# A nanobody against a Leptospira HicB-like antitoxin

The target, a HicB-like antitoxin domain-containing protein from Leptospira: MISYPAILTEDKNEGGYTVEFPDLPGCITEGDTLEEALAFAKDALLLYLESIDSRKIKIPRPSERKGKNVFQIRPERKSGLRFS

The starting nanobody, numbered sequentially along its chain: QVQLVESGGGLVQAGGSLRLSCAASGNLAFFRKYGWYRQTPGSQRELVATISSMRGSDAGNTNYVDSVKGRFTISGDNAKNTVYLQMSSLKPEDTAVYYCNLSQRLSSSLPREDYWGQGTQVTVSS

Predicted starting complex, target first:
């Protein structure tokens, strides 16, 4: 099961977290809490990969990222995605 | 740079149904959160339902205020950039102006954007 690094940035003024996938341009979401942001990150990743797969765009390989604000996110679907 | 156009409001008898639509256009982010809010005169605008998926995913990306659970359903049509609110078992207390909201972030370094439609009146007669 392949995972992608997600960078979570806390919004210190309004609270909550912005989620960004460095390997997936435009795959940005947010949540009010860390747990919500991670849950939405999972959904965002799945939908983004399904969208680019349906458009026959090659799915980018995950890069290696380190940091306390970096989380490894895995799509939940079983082997239904096609990598082209 | 985003426009929201609501439609589908009107007068309906208690127990009836209506379907509201909200069509979005302009500079839309790939991921965006839609919401339906409602307001009666003299009150603050209240949240009714939200959907955080581009396609109305079954993955639990919807939320409802308790007073409409089981009666209202929010859904989306990604091809049309449109979100819907299916309202059933309508009560007189559901009478309000219903507003569509879109919340999005175009990049992690930019502030969150919020857009609102002009509203559509829903009136439920007893």

All structures and effects described here were predicted by computation, and none was tested in an experiment.

## The acidic surface around target Glu30 and Glu20

Following Phe31His + Ser52Arg, the nanobody was predicted to bind more strongly. In CDR1, Phe31 had only grazed target Ile28 and Ala44, whereas His31 hydrogen-bonded to target Thr29 and packed against Thr29, Glu30 and Phe40. In CDR2, Ser52 had lacked a stable partner, but Arg52 formed a salt bridge with target Asp32 and lay against Phe40. The binder also shifted, bringing its Met54 onto target Asp43 and its Ser57 onto target Leu47. A polar ring and a long cation plausibly suited this acidic surface, and both changes entered the parent sequence.

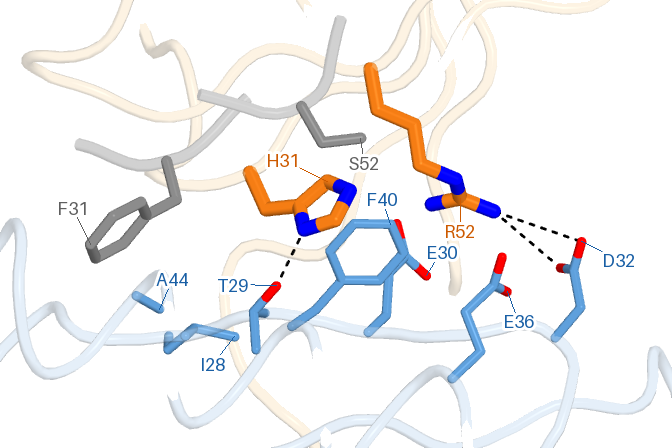
Phe31His + Ser52Arg near target Thr29, Asp32 and Phe40, with old side chains in gray, new ones in orange and target residues in blue. Throughout, dashed lines are the polar contacts of just the one model drawn; the description keeps to bonds found in a majority of the models.

The Arg105Asn + Ser108Gly variant showed far poorer predicted binding and was set aside. In the parent's CDR3, Arg105 had made a salt bridge with target Asp11 and a hydrogen bond to Thr18, while Ser108 had hydrogen-bonded to target Glu20. Both changes shortened side chains facing the target's strands, but the design could not be placed reliably, and their effects could not be separated.

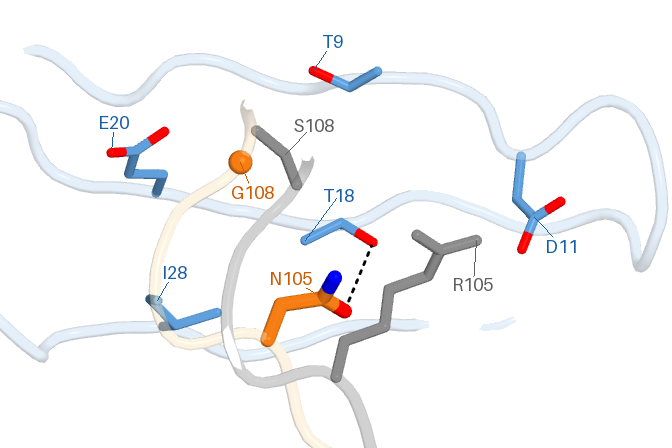
Arg105Asn + Ser108Gly, with target Asp11, Thr18 and Glu20.

Introduced together, Lys33Arg + Gly56Phe + Ser108Gly improved the computed affinity, and all were carried forward. Lys33 in CDR1 had scarcely reached target Asp32; Arg33 formed salt bridges with Glu30 and Asp32, as a broad guanidinium group can. Phe56 gave CDR2 a ring to rest on target Ser51 in a helix. Gly108 gave up the serine side chain's contacts but kept the backbone hydrogen bond to target Glu20, suggesting that the hydroxyl was dispensable.

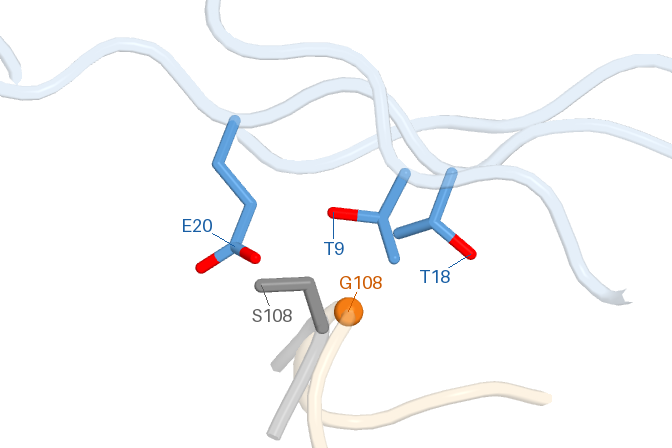
Ser108Gly, with target Thr9, Thr18 and Glu20.

For Ser57Thr + Ser107Arg, the model indicated severely impaired binding, and the parent sequence stood. Binder Ser57 had packed against target Leu47, and Ser107 had brushed target Thr18, Glu20 and Ile28. A bulky arginine may have been hard to accommodate even near a glutamate, but no dependable complex emerged to show this.

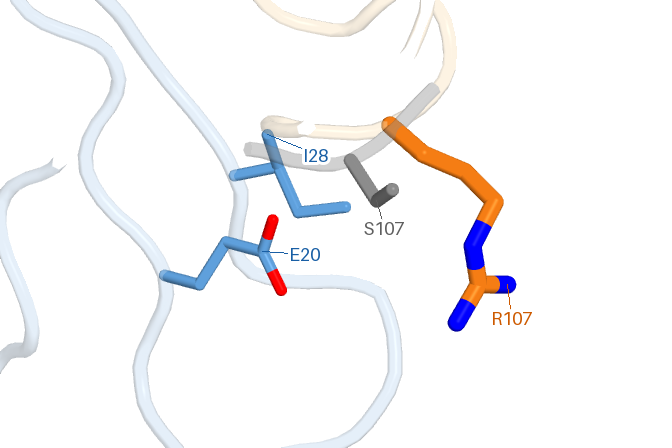
Ser107Arg, with target Glu20 and Ile28.

## The helical face and the CDR3 arginines

Following Phe30Trp + Arg105Lys, the binder was expected to bind much more weakly, and the pair was dropped. Phe30 had lain against target Ala44 and Tyr48; the larger Trp30 lay against target Leu47 and Tyr48 and hydrogen-bonded to the backbone of Gly26. Lys105 kept the salt bridge to target Asp11 without the hydrogen bond to Thr18. Binder Met54, Phe56 and Ser57 each lost packing on the helix, so the indole may have disturbed the seating of CDR2.

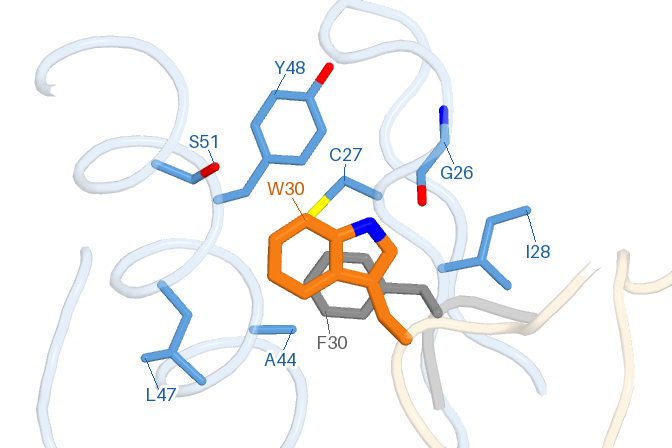
Phe30Trp, with target Gly26, Ala44, Leu47 and Tyr48.

The Arg112Lys variant showed far poorer modelled binding and was not kept. Arg112 in CDR3 had formed salt bridges with target Glu14 and Glu30, and with lysine the binder found no convincing position. Since the charge was unchanged, arginine's reach or hydrogen-bonding geometry probably mattered.

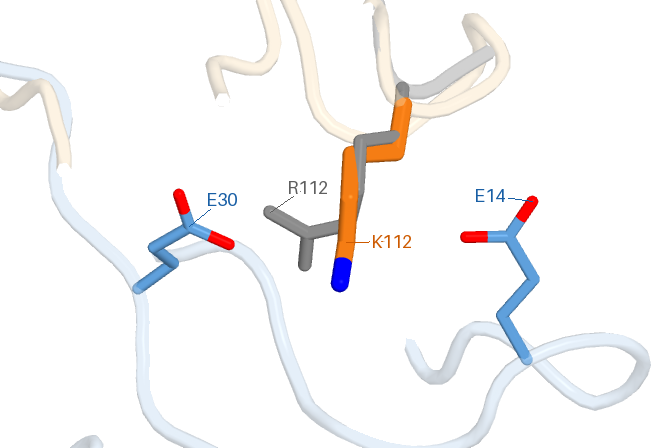
Arg112Lys laid onto the parent's pose, with target Glu14 and Glu30.

Introduced into the binder, Phe56Leu + Arg112Lys greatly compromised the predicted affinity, leaving the parent sequence in place. Leu56 made no lasting contact where Phe56 had met target Ser51. Lys112 did pair with target Glu14 and Glu30, but in a shifted pose that cost binder His31 its packing on target Glu30 and Phe40, and Arg52 its bridge to target Asp32. A new bridge from binder Arg55 to target Asp43 evidently did not compensate.

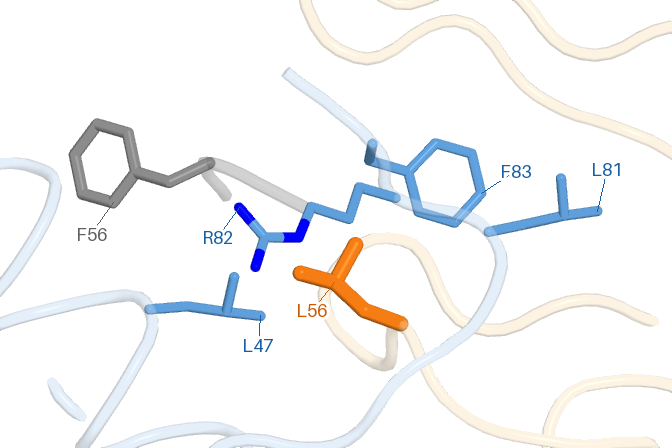
Phe56Leu, with the old binder laid onto the new pose and target Leu47, Leu81, Arg82 and Phe83 drawn.

## The rim of the interface and the target's strands

For Ser53Glu + Leu110Arg, the model indicated improved binding, and this design became the parent sequence. Neither position, in CDR2 and CDR3 respectively, touched the target consistently before or after. Elsewhere, binder Phe30 exchanged target Tyr48 for Cys27, and binder Phe56 took up contact with that tyrosine. The contacts offered no clear explanation for the gain.

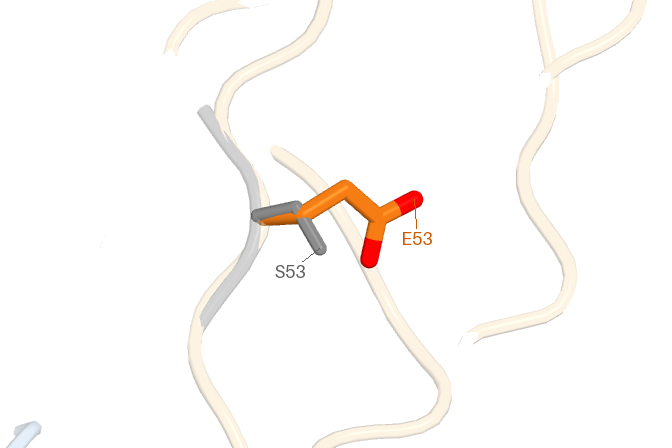
Ser53Glu, with no target residue near enough to be drawn.

Following Arg33Leu + Gly108Asn + Arg112Ser, predicted binding was much weaker, and the changes were discarded. They removed the arginines that had paired with target Glu30 and Asp32, and added a side chain where Gly108 had made a backbone hydrogen bond to target Glu20. No reliable pose was found. Lost charge pairing was a likely cause, though no single change could be blamed.

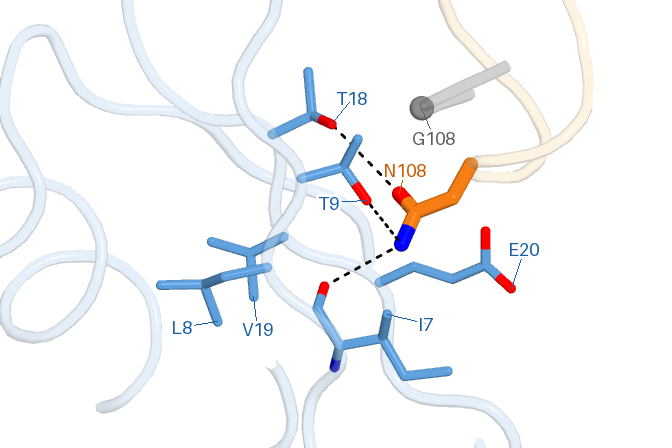
Gly108Asn, with target Thr9, Thr18, Val19 and Glu20.

The Arg105Lys variant showed better computed binding and was carried forward. Arg105 had engaged target Asp11 and Thr18, whereas Lys105 packed against target Glu30 instead. Why this trade helped was unclear, but the salt bridge to Asp11 was evidently not essential. The result also pointed to tryptophan as the liability in Phe30Trp + Arg105Lys, although the parent sequence had since changed.

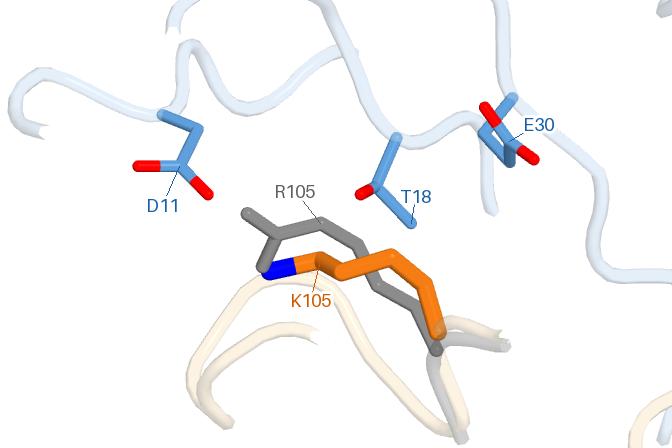
Arg105Lys, with target Asp11, Thr18 and Glu30.

## CDR1 and CDR2 around target Phe40

Introduced together, Arg52Ser + Arg112Lys sharply reduced the expected affinity and were not retained. Arg52 had by then been bridging target Asp32 and Glu36 while lying on Phe40, a role beyond a short, neutral serine. The design had no well-defined pose. Because Arg112Lys had been damaging alone, the cost of the serine remained uncertain.

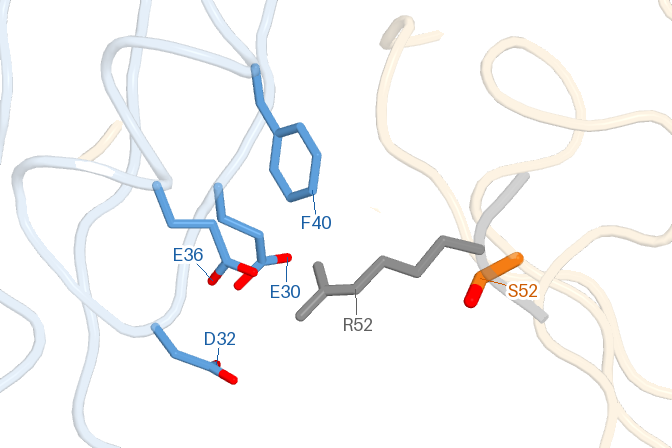
Arg52Ser, with target Asp32, Glu36 and Phe40.

For Phe30Met + Phe56Leu, the model indicated greatly impaired binding, so the parent kept its phenylalanines. Phe30 had rested on target Ile28 and Ala44, while Met30 met target Cys27, Leu47 and Tyr48. Leu56 held target Leu47 but missed Tyr48 and Ser51, which the ring had covered. As the pose shifted, binder His31 lost target Glu30 and binder Met54 lost target Phe40. The flat phenyl rings may have helped hold the loops in register.

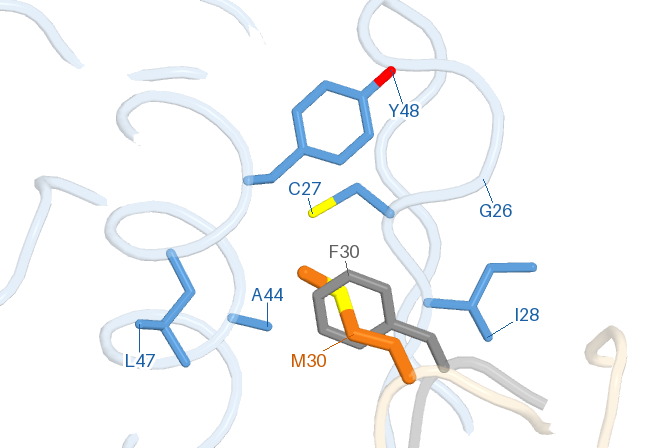
Phe30Met, with target Cys27, Ile28, Ala44, Leu47 and Tyr48.

Following His31Met + Arg52Phe + Met54Leu, the nanobody was predicted to bind far more weakly, and the design was dropped. In an altered pose, Met31 touched target Ile28, Thr29 and Ala44 without histidine's hydrogen bonds to Thr29 and the Glu30 backbone. Phe52 still met target Phe40 but could not form salt bridges. Leu54 had no steady partner, whereas Met54 had spanned target Phe40, Asp43, Ala44 and Leu47. Nonpolar packing appeared a poor substitute for the polar contacts.

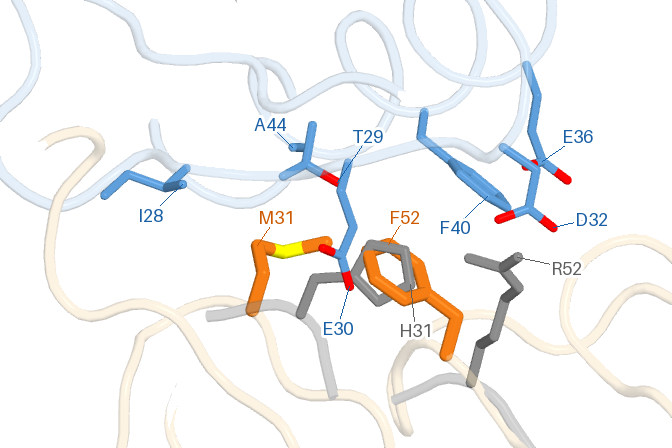
His31Met + Arg52Phe, with target Thr29, Glu30, Asp32, Glu36 and Phe40.

The Arg52Lys + Ser57Arg variant showed much poorer predicted binding and went no further. Lys52 preserved the salt bridges to target Asp32 and Glu36 but not the packing on Phe40, and Arg57 lost serine's contact with target Leu47. Binder His31 also lost its bond to the target Glu30 backbone, and Phe56 its contact with target Tyr48. Either the missing guanidinium at 52 or the charged bulk at 57 could have been responsible.

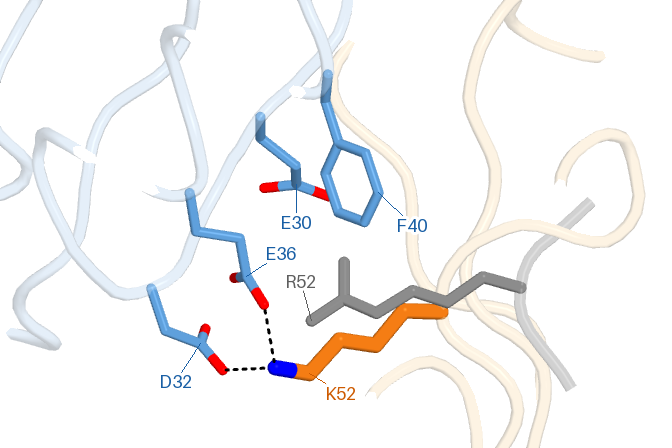
Arg52Lys, with target Asp32, Glu36 and Phe40.

Introduced into the binder, His31Phe + Arg33Lys + Arg112Lys severely compromised the modelled affinity, and the parent sequence was retained. Phe31, unable to make histidine's hydrogen bonds, settled on target Cys27, Ile28, Ala44 and Leu47 as the binder moved. Lys33 only grazed target Glu30, where arginine had bridged Glu30 and Asp32, and Lys112 held target Glu30 but not Glu14. Conserving the positive charges had not preserved the polar network.

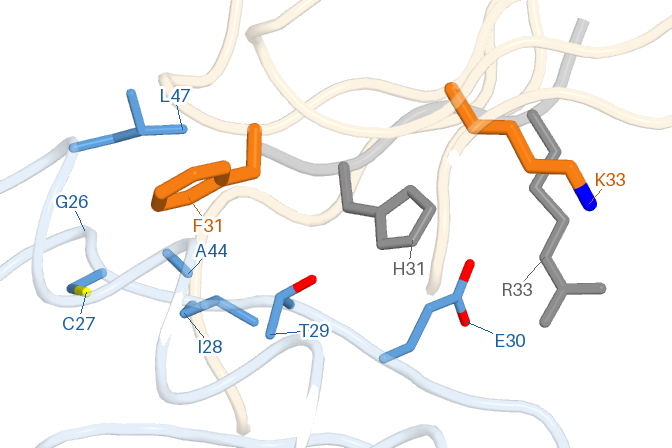
His31Phe + Arg33Lys, with target Ile28, Thr29, Glu30, Ala44 and Leu47.

## The CDR2 edge at target Leu47

For Ser57Asn + Arg112Met, the model indicated heavily impaired binding, and neither change was adopted. Asn57 packed against target Leu47 as serine had, although binder Phe56 lost that contact. Met112 merely brushed target Glu30, and arginine's salt bridges to Glu14 and Glu30 were gone. Given the sensitivity of position 112, this seemed the likelier cause.

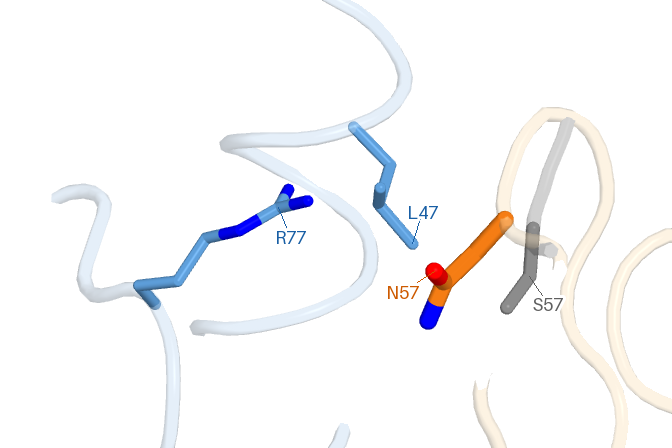
Ser57Asn, with target Leu47 and Arg77.

Following Ser57Thr alone, the binder was expected to bind about as strongly as before, and serine stayed in the parent sequence. Both residues rested against target Leu47, so the extra methyl group appeared neutral. This suggested that Ser107Arg had caused the loss in Ser57Thr + Ser107Arg, albeit in an earlier parent.

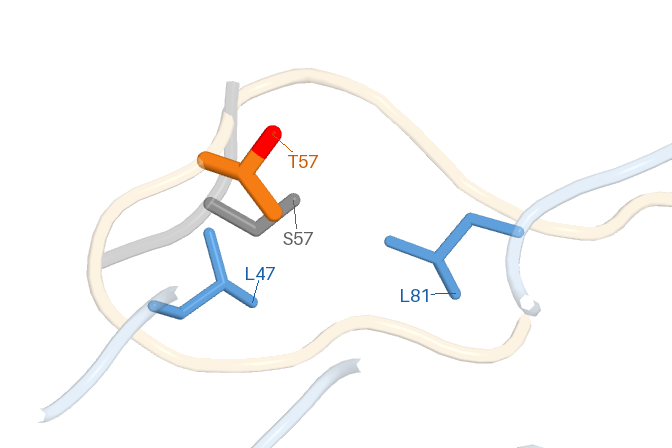
Ser57Thr, with target Leu47 and Leu81.

The Arg33Tyr + Arg55Gln + Ser57Thr variant showed far poorer computed binding and was set aside. Tyr33 lay against target Glu30 without arginine's salt bridges to Glu30 and Asp32. Binder Arg52 also lost its bridges to target Asp32 and Glu36, and Phe56 left target Leu47. Position 55 only skimmed that leucine before and after, and Ser57Thr had been neutral alone, making Arg33Tyr the probable source of the loss.

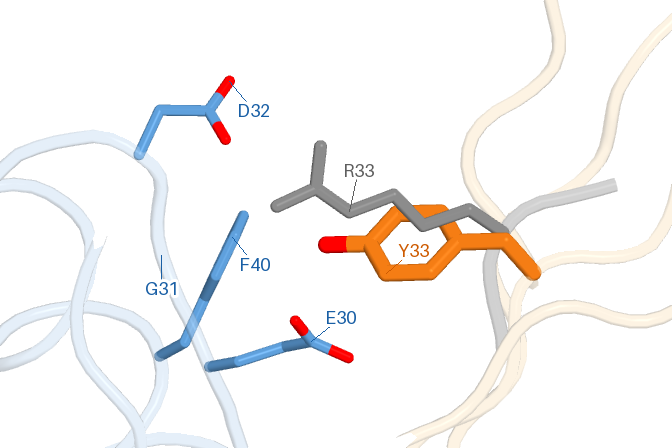
Arg33Tyr, with target Glu30, Gly31, Asp32 and Phe40.

## The interface as a whole

The best design carried Phe31His + Lys33Arg + Ser52Arg + Ser53Glu + Gly56Phe + Arg105Lys + Ser108Gly + Leu110Arg. Its interface was modelled with confidence, and it was predicted to bind far better than the starting nanobody.

Its sequence: QVQLVESGGGLVQAGGSLRLSCAASGNLAFHRRYGWYRQTPGSQRELVATIREMRFSDAGNTNYVDSVKGRFTISGDNAKNTVYLQMSSLKPEDTAVYYCNLSQKLSGSRPREDYWGQGTQVTVSS

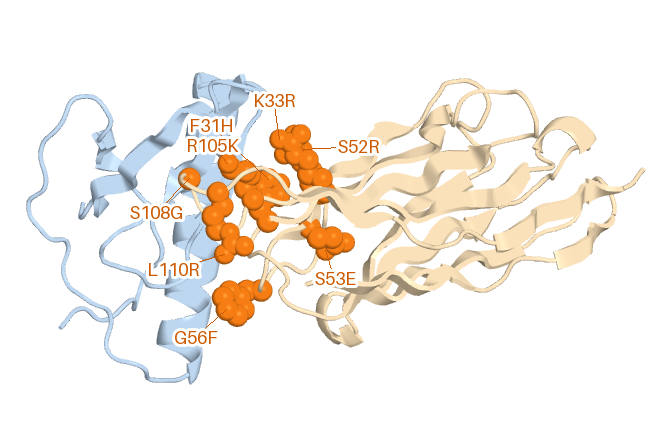
The whole final complex, with the target in pale blue, the binder in pale orange and side chains that differ from the start as orange spheres.

The predictions favored arginines at binder positions 33, 52 and 112, facing the acidic patch of target Glu14, Glu30, Asp32 and Glu36, together with a histidine at 31 that hydrogen-bonded to target Thr29 and the Glu30 backbone. Against the target helix from Phe40 to Ser51, they favored phenylalanines at binder positions 30 and 56, methionine at 54 and a small serine or threonine at 57. In CDR3, lysine was preferred at 105, and glycine sufficed at 108 for the backbone bond to target Glu20.

They disfavored replacing binder Arg112, even with lysine. On the less direct evidence of combined changes, they also disfavored removing Arg33 or Arg52, making position 31 nonpolar, exchanging the phenyl rings for larger or aliphatic side chains, and placing arginine at 57 or 107.